Nanobody changes at a mostly helical site on a bacterial antibiotic biosynthesis monooxygenase

A lone tryptophan, set on a strand among mostly helical residues, marks the site that a nanobody is modelled to occupy on this bacterial antibiotic biosynthesis monooxygenase. None of these nanobodies has been made or assayed, so every structure and outcome is a prediction.

Target: MTFIVNTAWKHDSSIDWEKMQNGLNEVMSKSVPGCSVQWFEIDEHTHGSVATFPNKAAYDEMTNLRNNHRKEATDSGIKMIYEVIGHLKAEGKS

Starting nanobody: QVQLQESGGGLVQAGGSLRLSCATSTHLSDILRAAWFRQAPGKEREFVAVLYLFYGITDYANSVKNRFTISRDNAKNTVYLQMNSLKPEDTAVYYCAARSEPDDPGSKDPYPNWGQGTQVTVSS

The two are predicted to dock like this:
């Protein structure tokens, strides 16, 4: 069952999206297959994230990678505002 | 368990420049953060600069800001410290430190791995 993680993050400095894309590419190269991550701009100092995992086991397998990168974010001035997690129950396409 | 080896230290006159190198035993994609610290005789080890590799964010001690630059070369698995406008007060042993994957995210040690250090001496 698809597992979804939504977070938002406050940046001490204005966001450099080129650097953000490069970092995201690096983490995705280490991620288990079938995962996706989308980052979006909320404002100049705030980004949101939607991560999708094929199942909770894939999410659990990535625990150390996720927590290590979250520690790097926090220590470098990018701090989590909220996290919500759940299973996909409904999906639509146009 | 990444091994770090500093090089590039030496004797330089005040106002001069020097570039330190920190070679890593793993590809830099496995390095989460890299930093330089220094320790002068009779003083505690102090922070100089950090590169958070994942986000490309750098930070510096106030005493070296605008004179020192931390950078990297992925092809050479090397982190650098470019030191410009050197002062006698910059005389110290410079240490490379890093946090790498795999690592215990529950660990409180921000830098589990350290090099042996390289001596920088700035003469008047």
């Amino acid at each position: 069952m698809t597992f979804i993680v939504n977070t938002a993050w406050k940046h001490d400095s204005s966001i450099d999206w080129e650097k953000m894309q490069n970092g995201l590419n690096e983490v995705m190269s280490k991620s288990v297959p079938g995962c996706s991550v989308q980052w979006f701009e909320i404002d100049e100092h705030t980004h949101g994230s939607v991560a999708t995992f094929p199942n909770k086991a894939a999410y659990d397998e990535m625990t150390n990678l996720r927590n290590n990168h979250r520690k790097e974010a926090t220590d470098s001035g990018i701090k989590m505002i909220y996290e919500v997690i759940g299973h996909l129950k409904a999906e639509g396409k146009s | 368990q990444v091994q770090l080896q500093e090089s590039g230290g030496g004797l330089v006159q005040a106002g001069g420049s020097l570039r330190l190198s920190c070679a890593t035993s793993t590809h830099l994609s496995d390095i989460l953060r890299a930093a330089w610290f220094r320790q002068a005789p009779g003083k505690e080890r102090e922070f100089v600069a950090v590169l958070y590799l994942f986000y490309g964010i750098t930070d510096y001690a106030n005493s070296v800001k605008n004179r020192f630059t931390i950078s990297r070369d992925n092809a050479k698995n090397t982190v650098y410290l470019q030191m410009n406008s050197l002062k006698p007060e910059d005389t110290a042993v410079y240490y490379c430190a890093a946090r790498s994957e795999p690592d215990d995210p529950g660990s409180k040690d921000p830098y589990p791995n350290w090099g042996q250090g390289t001596q920088v001496t700035v003469s008047s």

Numbering is sequential along each chain, rather than by an antibody scheme. Changed residues belong to the nanobody and their contact partners to the target. Each candidate is built on and compared with the current lead, initially the starting nanobody.

(1) The first candidate has tryptophan in place of Phe54 and arginine in place of Ile57, both in CDR2. Phe54 lies against target Glu26, Val27 and His69, and Ile57 against Ser76 and Ile78. Predicted binding is stronger, and this becomes the current lead. Trp54 gives up Glu26 but reaches Leu65 and Asn68. Arg57 keeps the old packing, pairs with Asp12 and hydrogen-bonds to Ser13 and the Ser76 backbone. Broader ring coverage and the new polar links may both contribute.

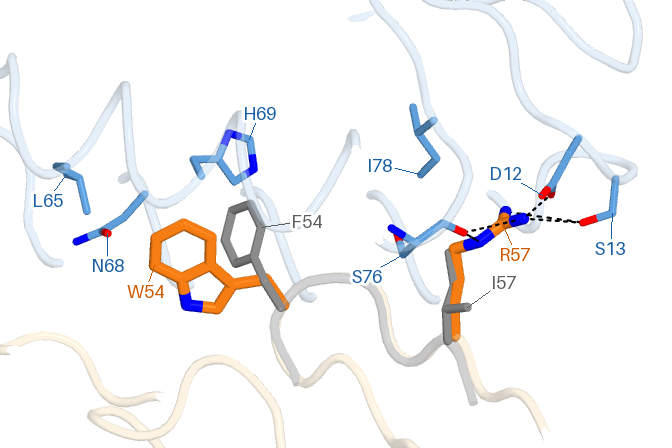
Trp54 and Arg57 (orange, with old side chains gray) appear with target residues (blue) including Asp12, Leu65 and His69. The close-ups each come from a single predicted structure, whose polar contacts are dashed; the text counts only contacts that most of the models share.

(2) Aspartate goes in place of Arg33 (CDR1), lysine in place of Arg57 and arginine in place of Ser107 (CDR3). Arg33 forms salt bridges with target Glu72 and Asp75, Arg57 with Asp12, and Ser107 grazes Lys71. Predicted affinity decreases sharply, with no reliable pose. Aspartate facing two acidic residues is one plausible cause.

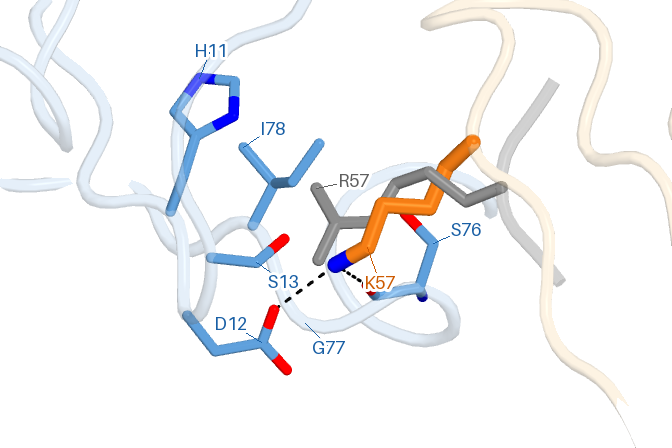
Lysine in place of Arg57, with target Asp12, Ser13 and Ser76.

(3) Here proline stands in place of Gly56, whose backbone hydrogen-bonds to target Lys19, and valine in place of Pro105, which rests on Asn67 and Asn68. The candidate underperforms badly in silico and has no dependable placement. Proline may distort the CDR2 backbone.

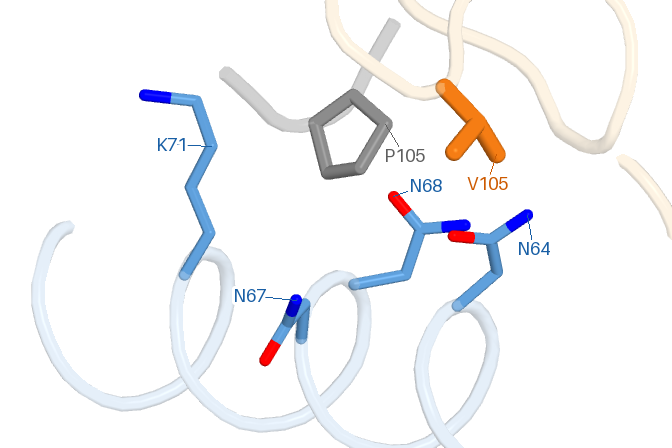
Valine in place of Pro105, overlaid on the lead's pose, with target Asn67 and Asn68.

(4) This candidate carries phenylalanine in place of Tyr52, which packs on target Asp75 and Ser76, and isoleucine in place of Pro105, beside Asn67 and Asn68. Predicted binding is much weaker. Phe52 keeps the packing but, lacking a hydroxyl, loses tyrosine's hydrogen bond to the Asp75 backbone. Ile105 trades Asn67 for Asn64. Either difference could matter.

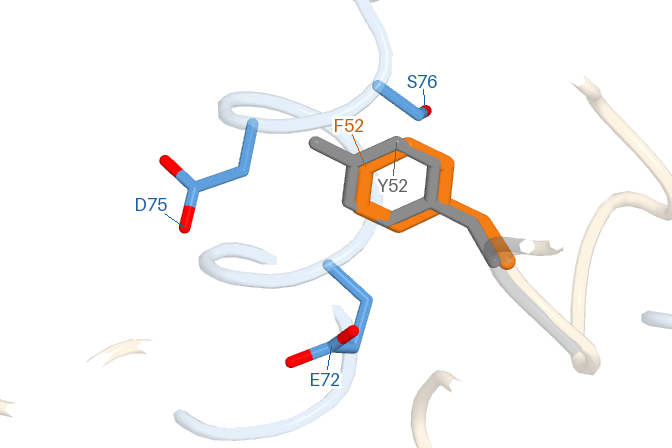
Phenylalanine in place of Tyr52, with target Asp75 and Ser76.

(5) The changes are threonine in place of Ser29, tyrosine in place of Arg33 and arginine in place of Tyr52. Ser29 bonds through its backbone to target Lys30, while the other two hold Asp75. Predicted affinity decreases steeply, and the pose is uncertain. Replacing both partners of Asp75 may be too disruptive.

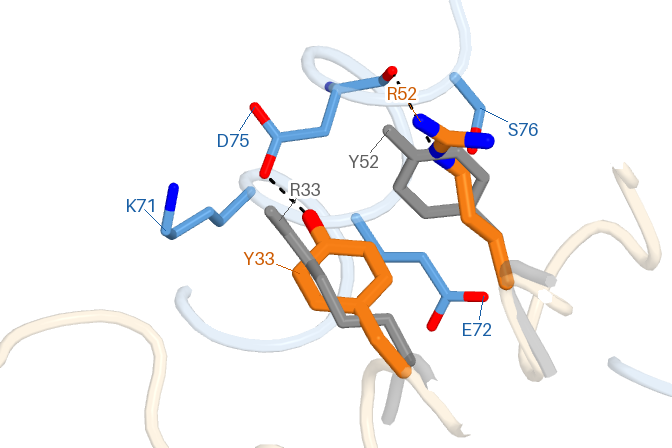
Tyr33 and Arg52, with target Glu72, Asp75 and Ser76.

(6) Tyrosine is put in place of Leu32, which touches target Asn68 and Glu72, and phenylalanine in place of Leu53, which has no stable contact. The candidate outperforms the current lead in silico and succeeds it. Tyr32 adds a hydrogen bond to Asn68, and nanobody Trp54 gains Glu72. Phe53 still makes no lasting contact, so any effect it has is probably indirect.

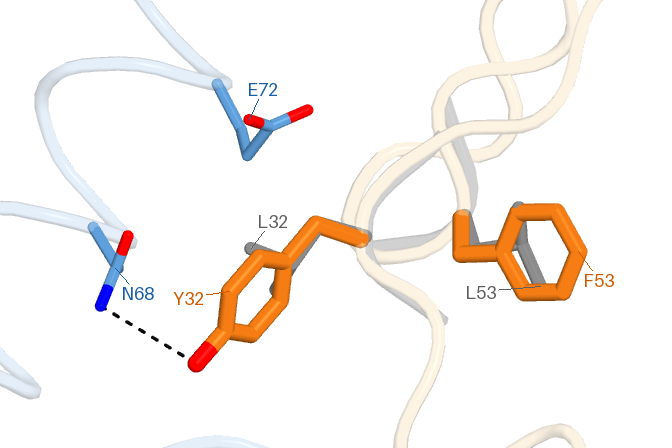
Tyr32 and Phe53, with target Asn68 and Glu72.

(7) Histidine comes in place of Trp54, which spans the target's helices, and isoleucine in place of Tyr55, which contacts Met20, Trp39, His69, Ala73 and Ile78. Predicted binding is far weaker, and no convincing pose emerges. The smaller side chains probably leave this largely nonpolar patch underfilled.

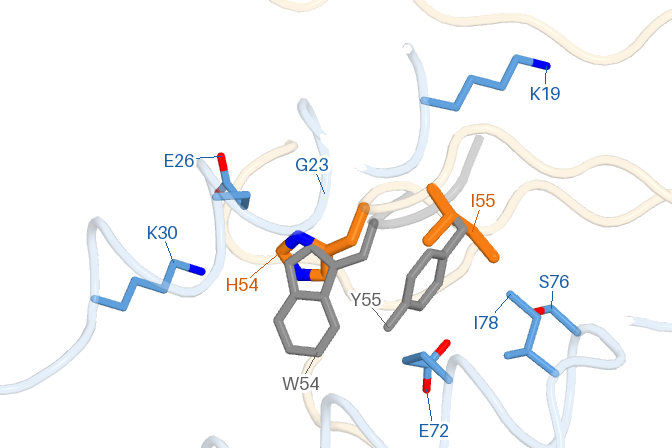
His54 and Ile55, overlaid on the lead's pose, with target Glu26, Glu72 and Ile78.

(8) Phenylalanine returns in place of Trp54 and isoleucine in place of Arg57, the residues covering target Leu65 and pairing with Asp12, respectively. Predicted affinity decreases. Phe54 misses Glu26, Leu65 and Asn68, Ile57 makes no polar links, and nanobody Glu101 loses its salt bridge to target Lys30. This supports the tryptophan and arginine as a pair without separating them.

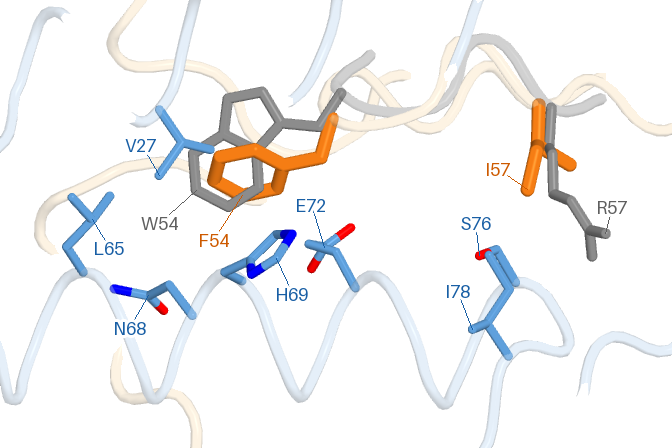
Phe54 and Ile57, with target Val27, His69, Ser76 and Ile78.

(9) Threonine in place of Ser29, beside target Lys30, accompanies phenylalanine in place of Arg57, the partner of Asp12 and Ser13. The candidate underperforms by a wide margin in silico, with its placement unresolved. A phenyl ring cannot supply arginine's polar bonds, which may be part of the cause.

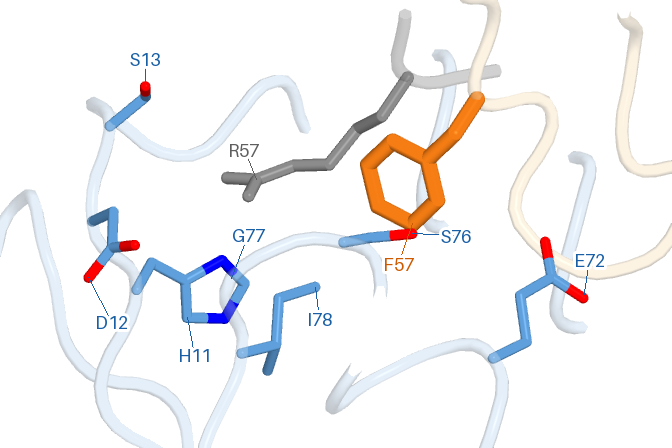
Phenylalanine in place of Arg57, with target Asp12, Ser13 and Ser76.

(10) This candidate has arginine in place of Ser29, glutamine in place of Tyr55 and lysine in place of Arg99. Ser29 meets target Lys30, Tyr55 the patch around Met20, and Arg99 Asn68, Lys71 and Glu72. Predicted binding is much weaker, without a trustworthy pose. Loss of the aromatic ring is one suspect.

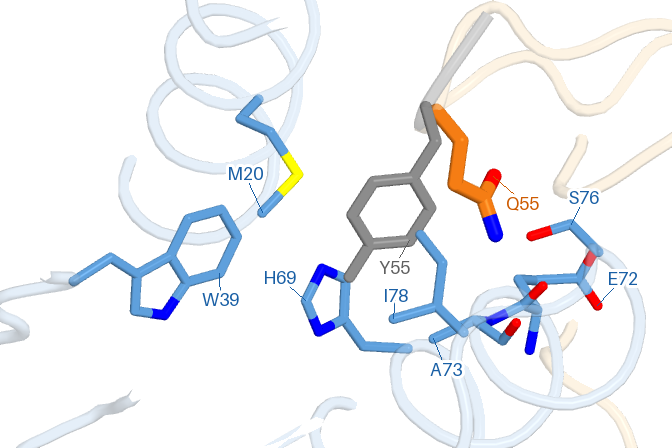
Glutamine in place of Tyr55, overlaid on the lead's pose, with target Met20, Trp39 and His69.

(11) Leucine goes in place of Tyr32, leucine in place of Glu101 and alanine in place of Pro105. Tyr32 hydrogen-bonds to target Asn68, Glu101 pairs with Lys30, and Pro105 rests on Asn67 and Asn68. Predicted affinity increases, making this the current lead. Leu32 keeps only the packing. Leu101 lies against target Lys30, whose salt bridge passes to nanobody Asp30, and Tyr55 gains a bond to the target's His69 backbone. Ala105 adds a backbone hydrogen bond to Asn64, perhaps because it has the amide hydrogen that proline lacks. No change can be credited alone.

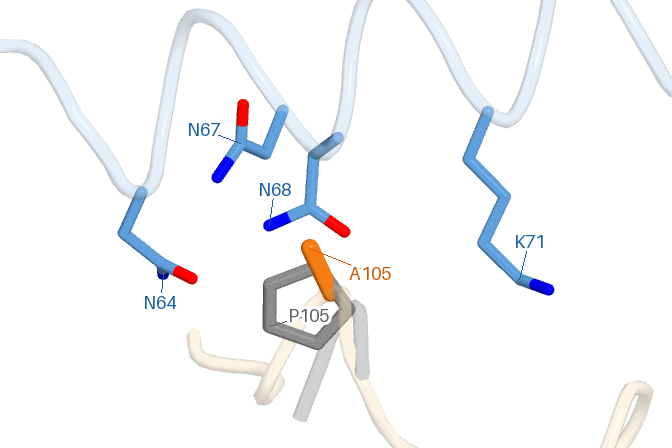
Alanine in place of Pro105, with target Asn64, Asn67 and Asn68.

(12) The candidate carries threonine in place of Tyr52, which bonds to target Asp75, and asparagine in place of Arg57, which reaches Asp12. It underperforms heavily in silico and finds no reliable pose. Both replacements may be too short for those partners.

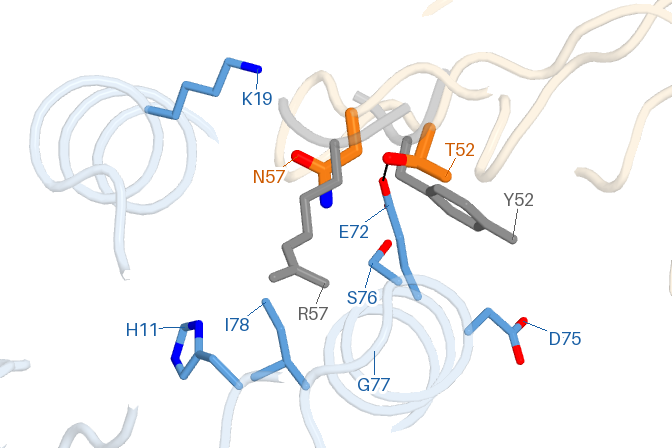
Thr52 and Asn57, with target Asp75, Ser76 and Ile78.

(13) Phenylalanine stands in place of Arg57 and lysine in place of Arg99, the salt-bridge partners of target Asp12 and Glu72. Predicted binding is far weaker, and the placement is doubtful. Phenylalanine drops a charge and lysine offers fewer hydrogen-bond donors, so either could be responsible.

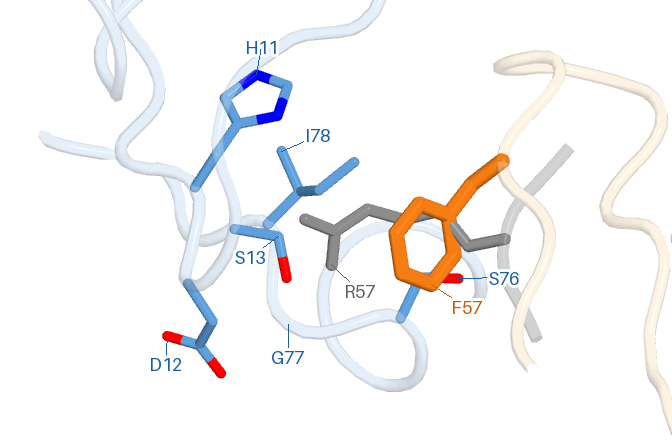
Phenylalanine in place of Arg57, with target Asp12, Ser13 and Ile78.

(14) Isoleucine comes in place of Asp30, which pairs with target Lys30, and glutamate in place of Asp103, whose backbone bonds to Asn64 and Asn68. Predicted affinity decreases greatly. Neither new residue holds a steady contact, and a new salt bridge from nanobody Arg72 to target Glu26 apparently fails to compensate.

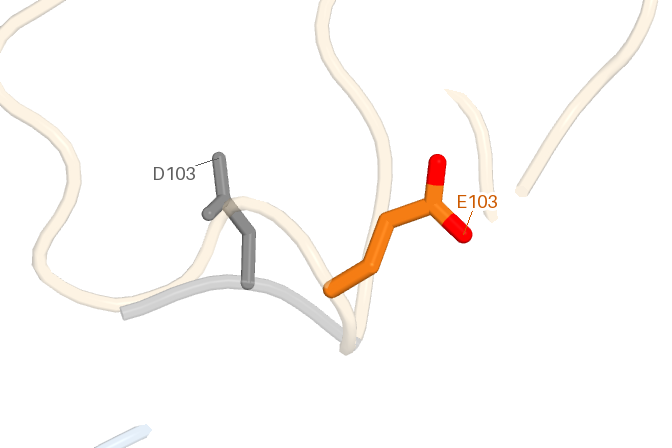
Glutamate in place of Asp103, with no target residue near enough to draw.

(15) The changes are lysine in place of Ser29, asparagine in place of Trp54 and aspartate in place of Gly56. The old residues meet target Lys30, the helical patch around His69, and Lys19, respectively. Predicted binding is much weaker. Lys29 keeps its backbone bond, Asp56 only packs on Lys19, and Asn54 touches His69 alone. The lost ring coverage probably contributes.

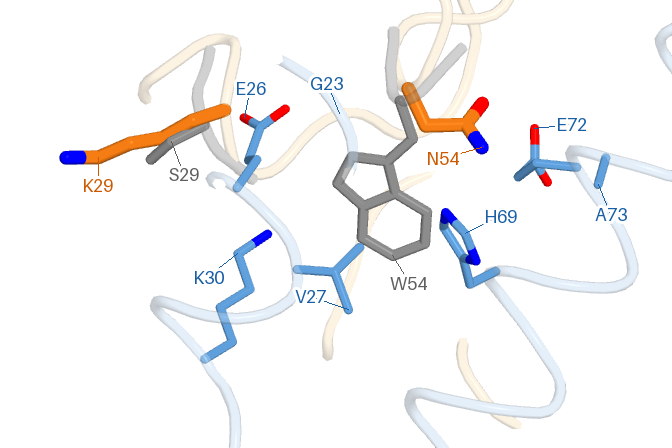
Asn54 and Lys29, with target Val27, Lys30 and His69.

(16) Arginine is put in place of Tyr55, which packs near target Met20 and bonds to His69, and histidine in place of Ser107, which brushes Lys71. The candidate underperforms severely in silico, leaving no credible pose. A charge is likely ill suited to the tyrosine's mostly nonpolar surroundings.

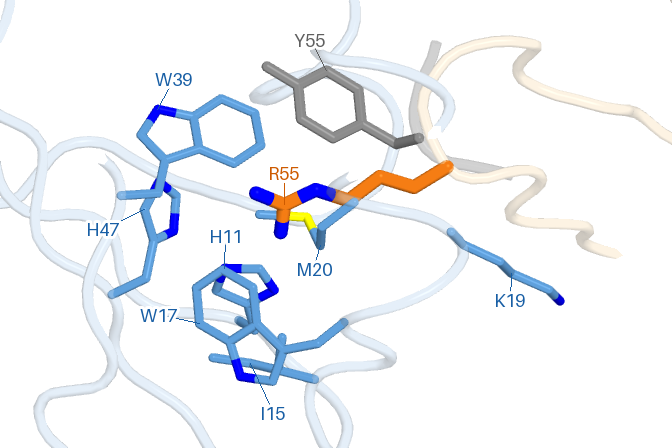
Arginine in place of Tyr55, overlaid on the lead's pose, with target Lys19, Met20 and Trp39.

(17) This candidate has aspartate in place of Gly56, bonded to target Lys19, and phenylalanine in place of Asp104, which skims Asn64 and Asn68. Predicted affinity decreases. Asp56 keeps the backbone bond and packs on Lys19, while Phe104 finds no stable partner. Nanobody Asp30, Tyr55 and Asp103 each lose a polar link, suggesting small loop adjustments.

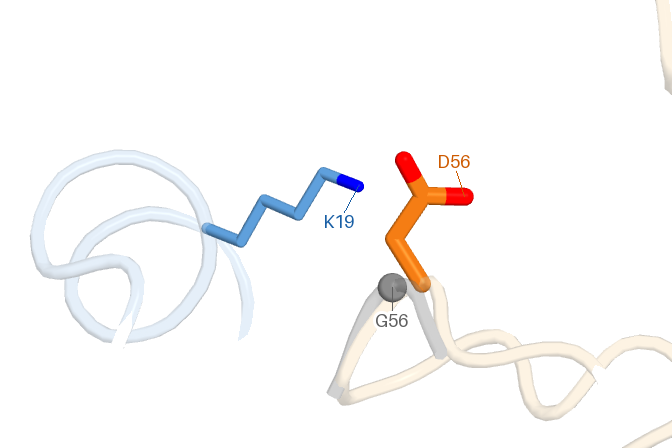
Aspartate in place of Gly56, with target Lys19.

(18) Serine goes in place of Tyr52, asparagine in place of Tyr55 and glycine in place of Arg99, residues that bond to target Asp75, His69 and Glu72, respectively. Predicted binding is far weaker, with no settled pose. Shrinking all three probably removes too much of the interface.

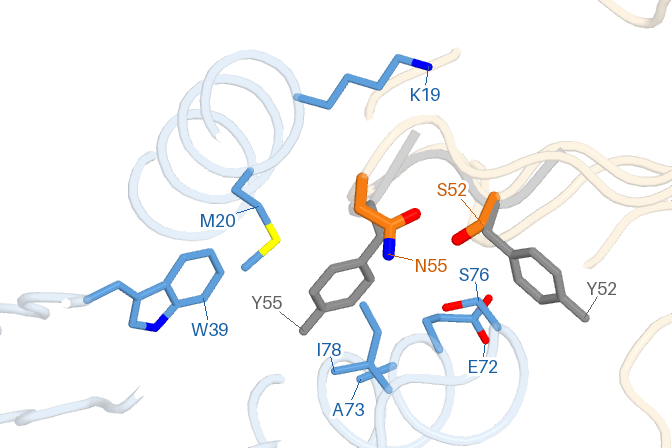
Ser52 and Asn55, overlaid on the lead's pose, with target Met20, Glu72 and Ser76.

(19) Lysine stands in place of Arg33, which bridges target Glu72 and Asp75, and serine in place of Ala105, which contacts Asn64, Asn67 and Asn68. The candidate underperforms in silico. The pose shifts: Lys33 pairs only with Glu72, Ser105 has no steady contact, and nanobody Tyr52 leaves Asp75. Arginine's broader charged group may be better at spanning both acids.

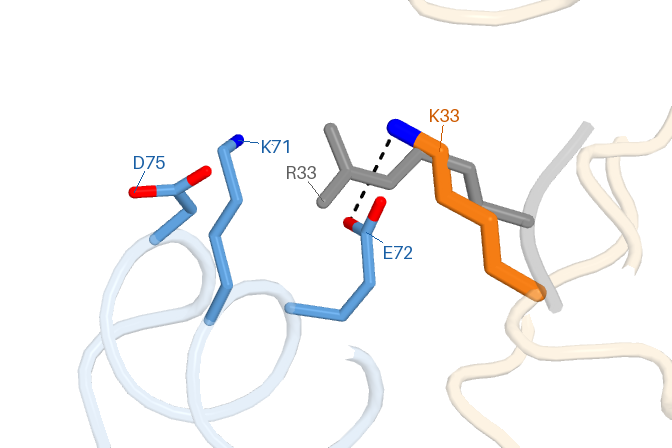
Lysine in place of Arg33, with target Lys71, Glu72 and Asp75.

Candidate 11 is the best overall, with a confidently modelled interface and much stronger predicted binding than the start. It carries forward Phe53, Trp54, Arg57, Leu101 and Ala105.

Final nanobody: QVQLQESGGGLVQAGGSLRLSCATSTHLSDILRAAWFRQAPGKEREFVAVLYFWYGRTDYANSVKNRFTISRDNAKNTVYLQMNSLKPEDTAVYYCAARSLPDDAGSKDPYPNWGQGTQVTVSS

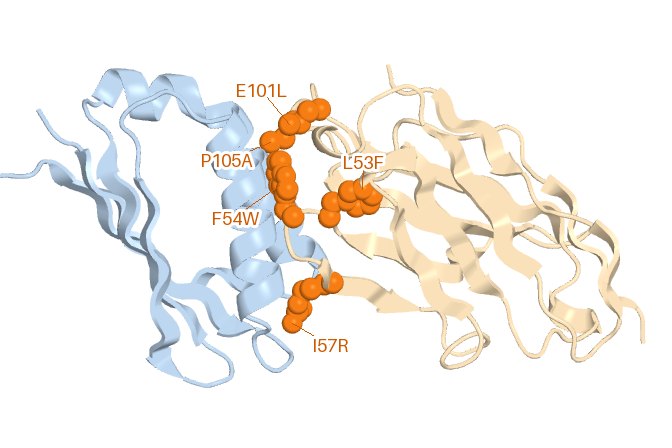
The final complex, with the target pale blue, the nanobody pale orange and side chains that differ from the start as orange spheres.

Because changes always came in groups, the preferences at single positions are inferences. The predictions favor large aromatic side chains at the center of CDR2: Trp54 across target Val27, Leu65 and His69, and Tyr55 against Met20, Ala73 and Ile78. Around these they favor arginines facing the target's acids, with Arg57 at Asp12, Arg33 at Glu72 and Asp75, and Arg99 at Glu72. Tyrosine at nanobody position 52 supplies a hydrogen bond to the target's Asp75 backbone.

At the edges, the models favor nanobody Asp30 and Leu101 around target Lys30, Gly56 beside Lys19, and Asp103 and a small Ala105 whose backbones can bond to Asn64. They disfavor candidates that replace the aromatics at 54 and 55 with smaller or charged residues, remove the hydroxyl at 52, add a side chain at 56, or replace any of the three arginines, even with lysine.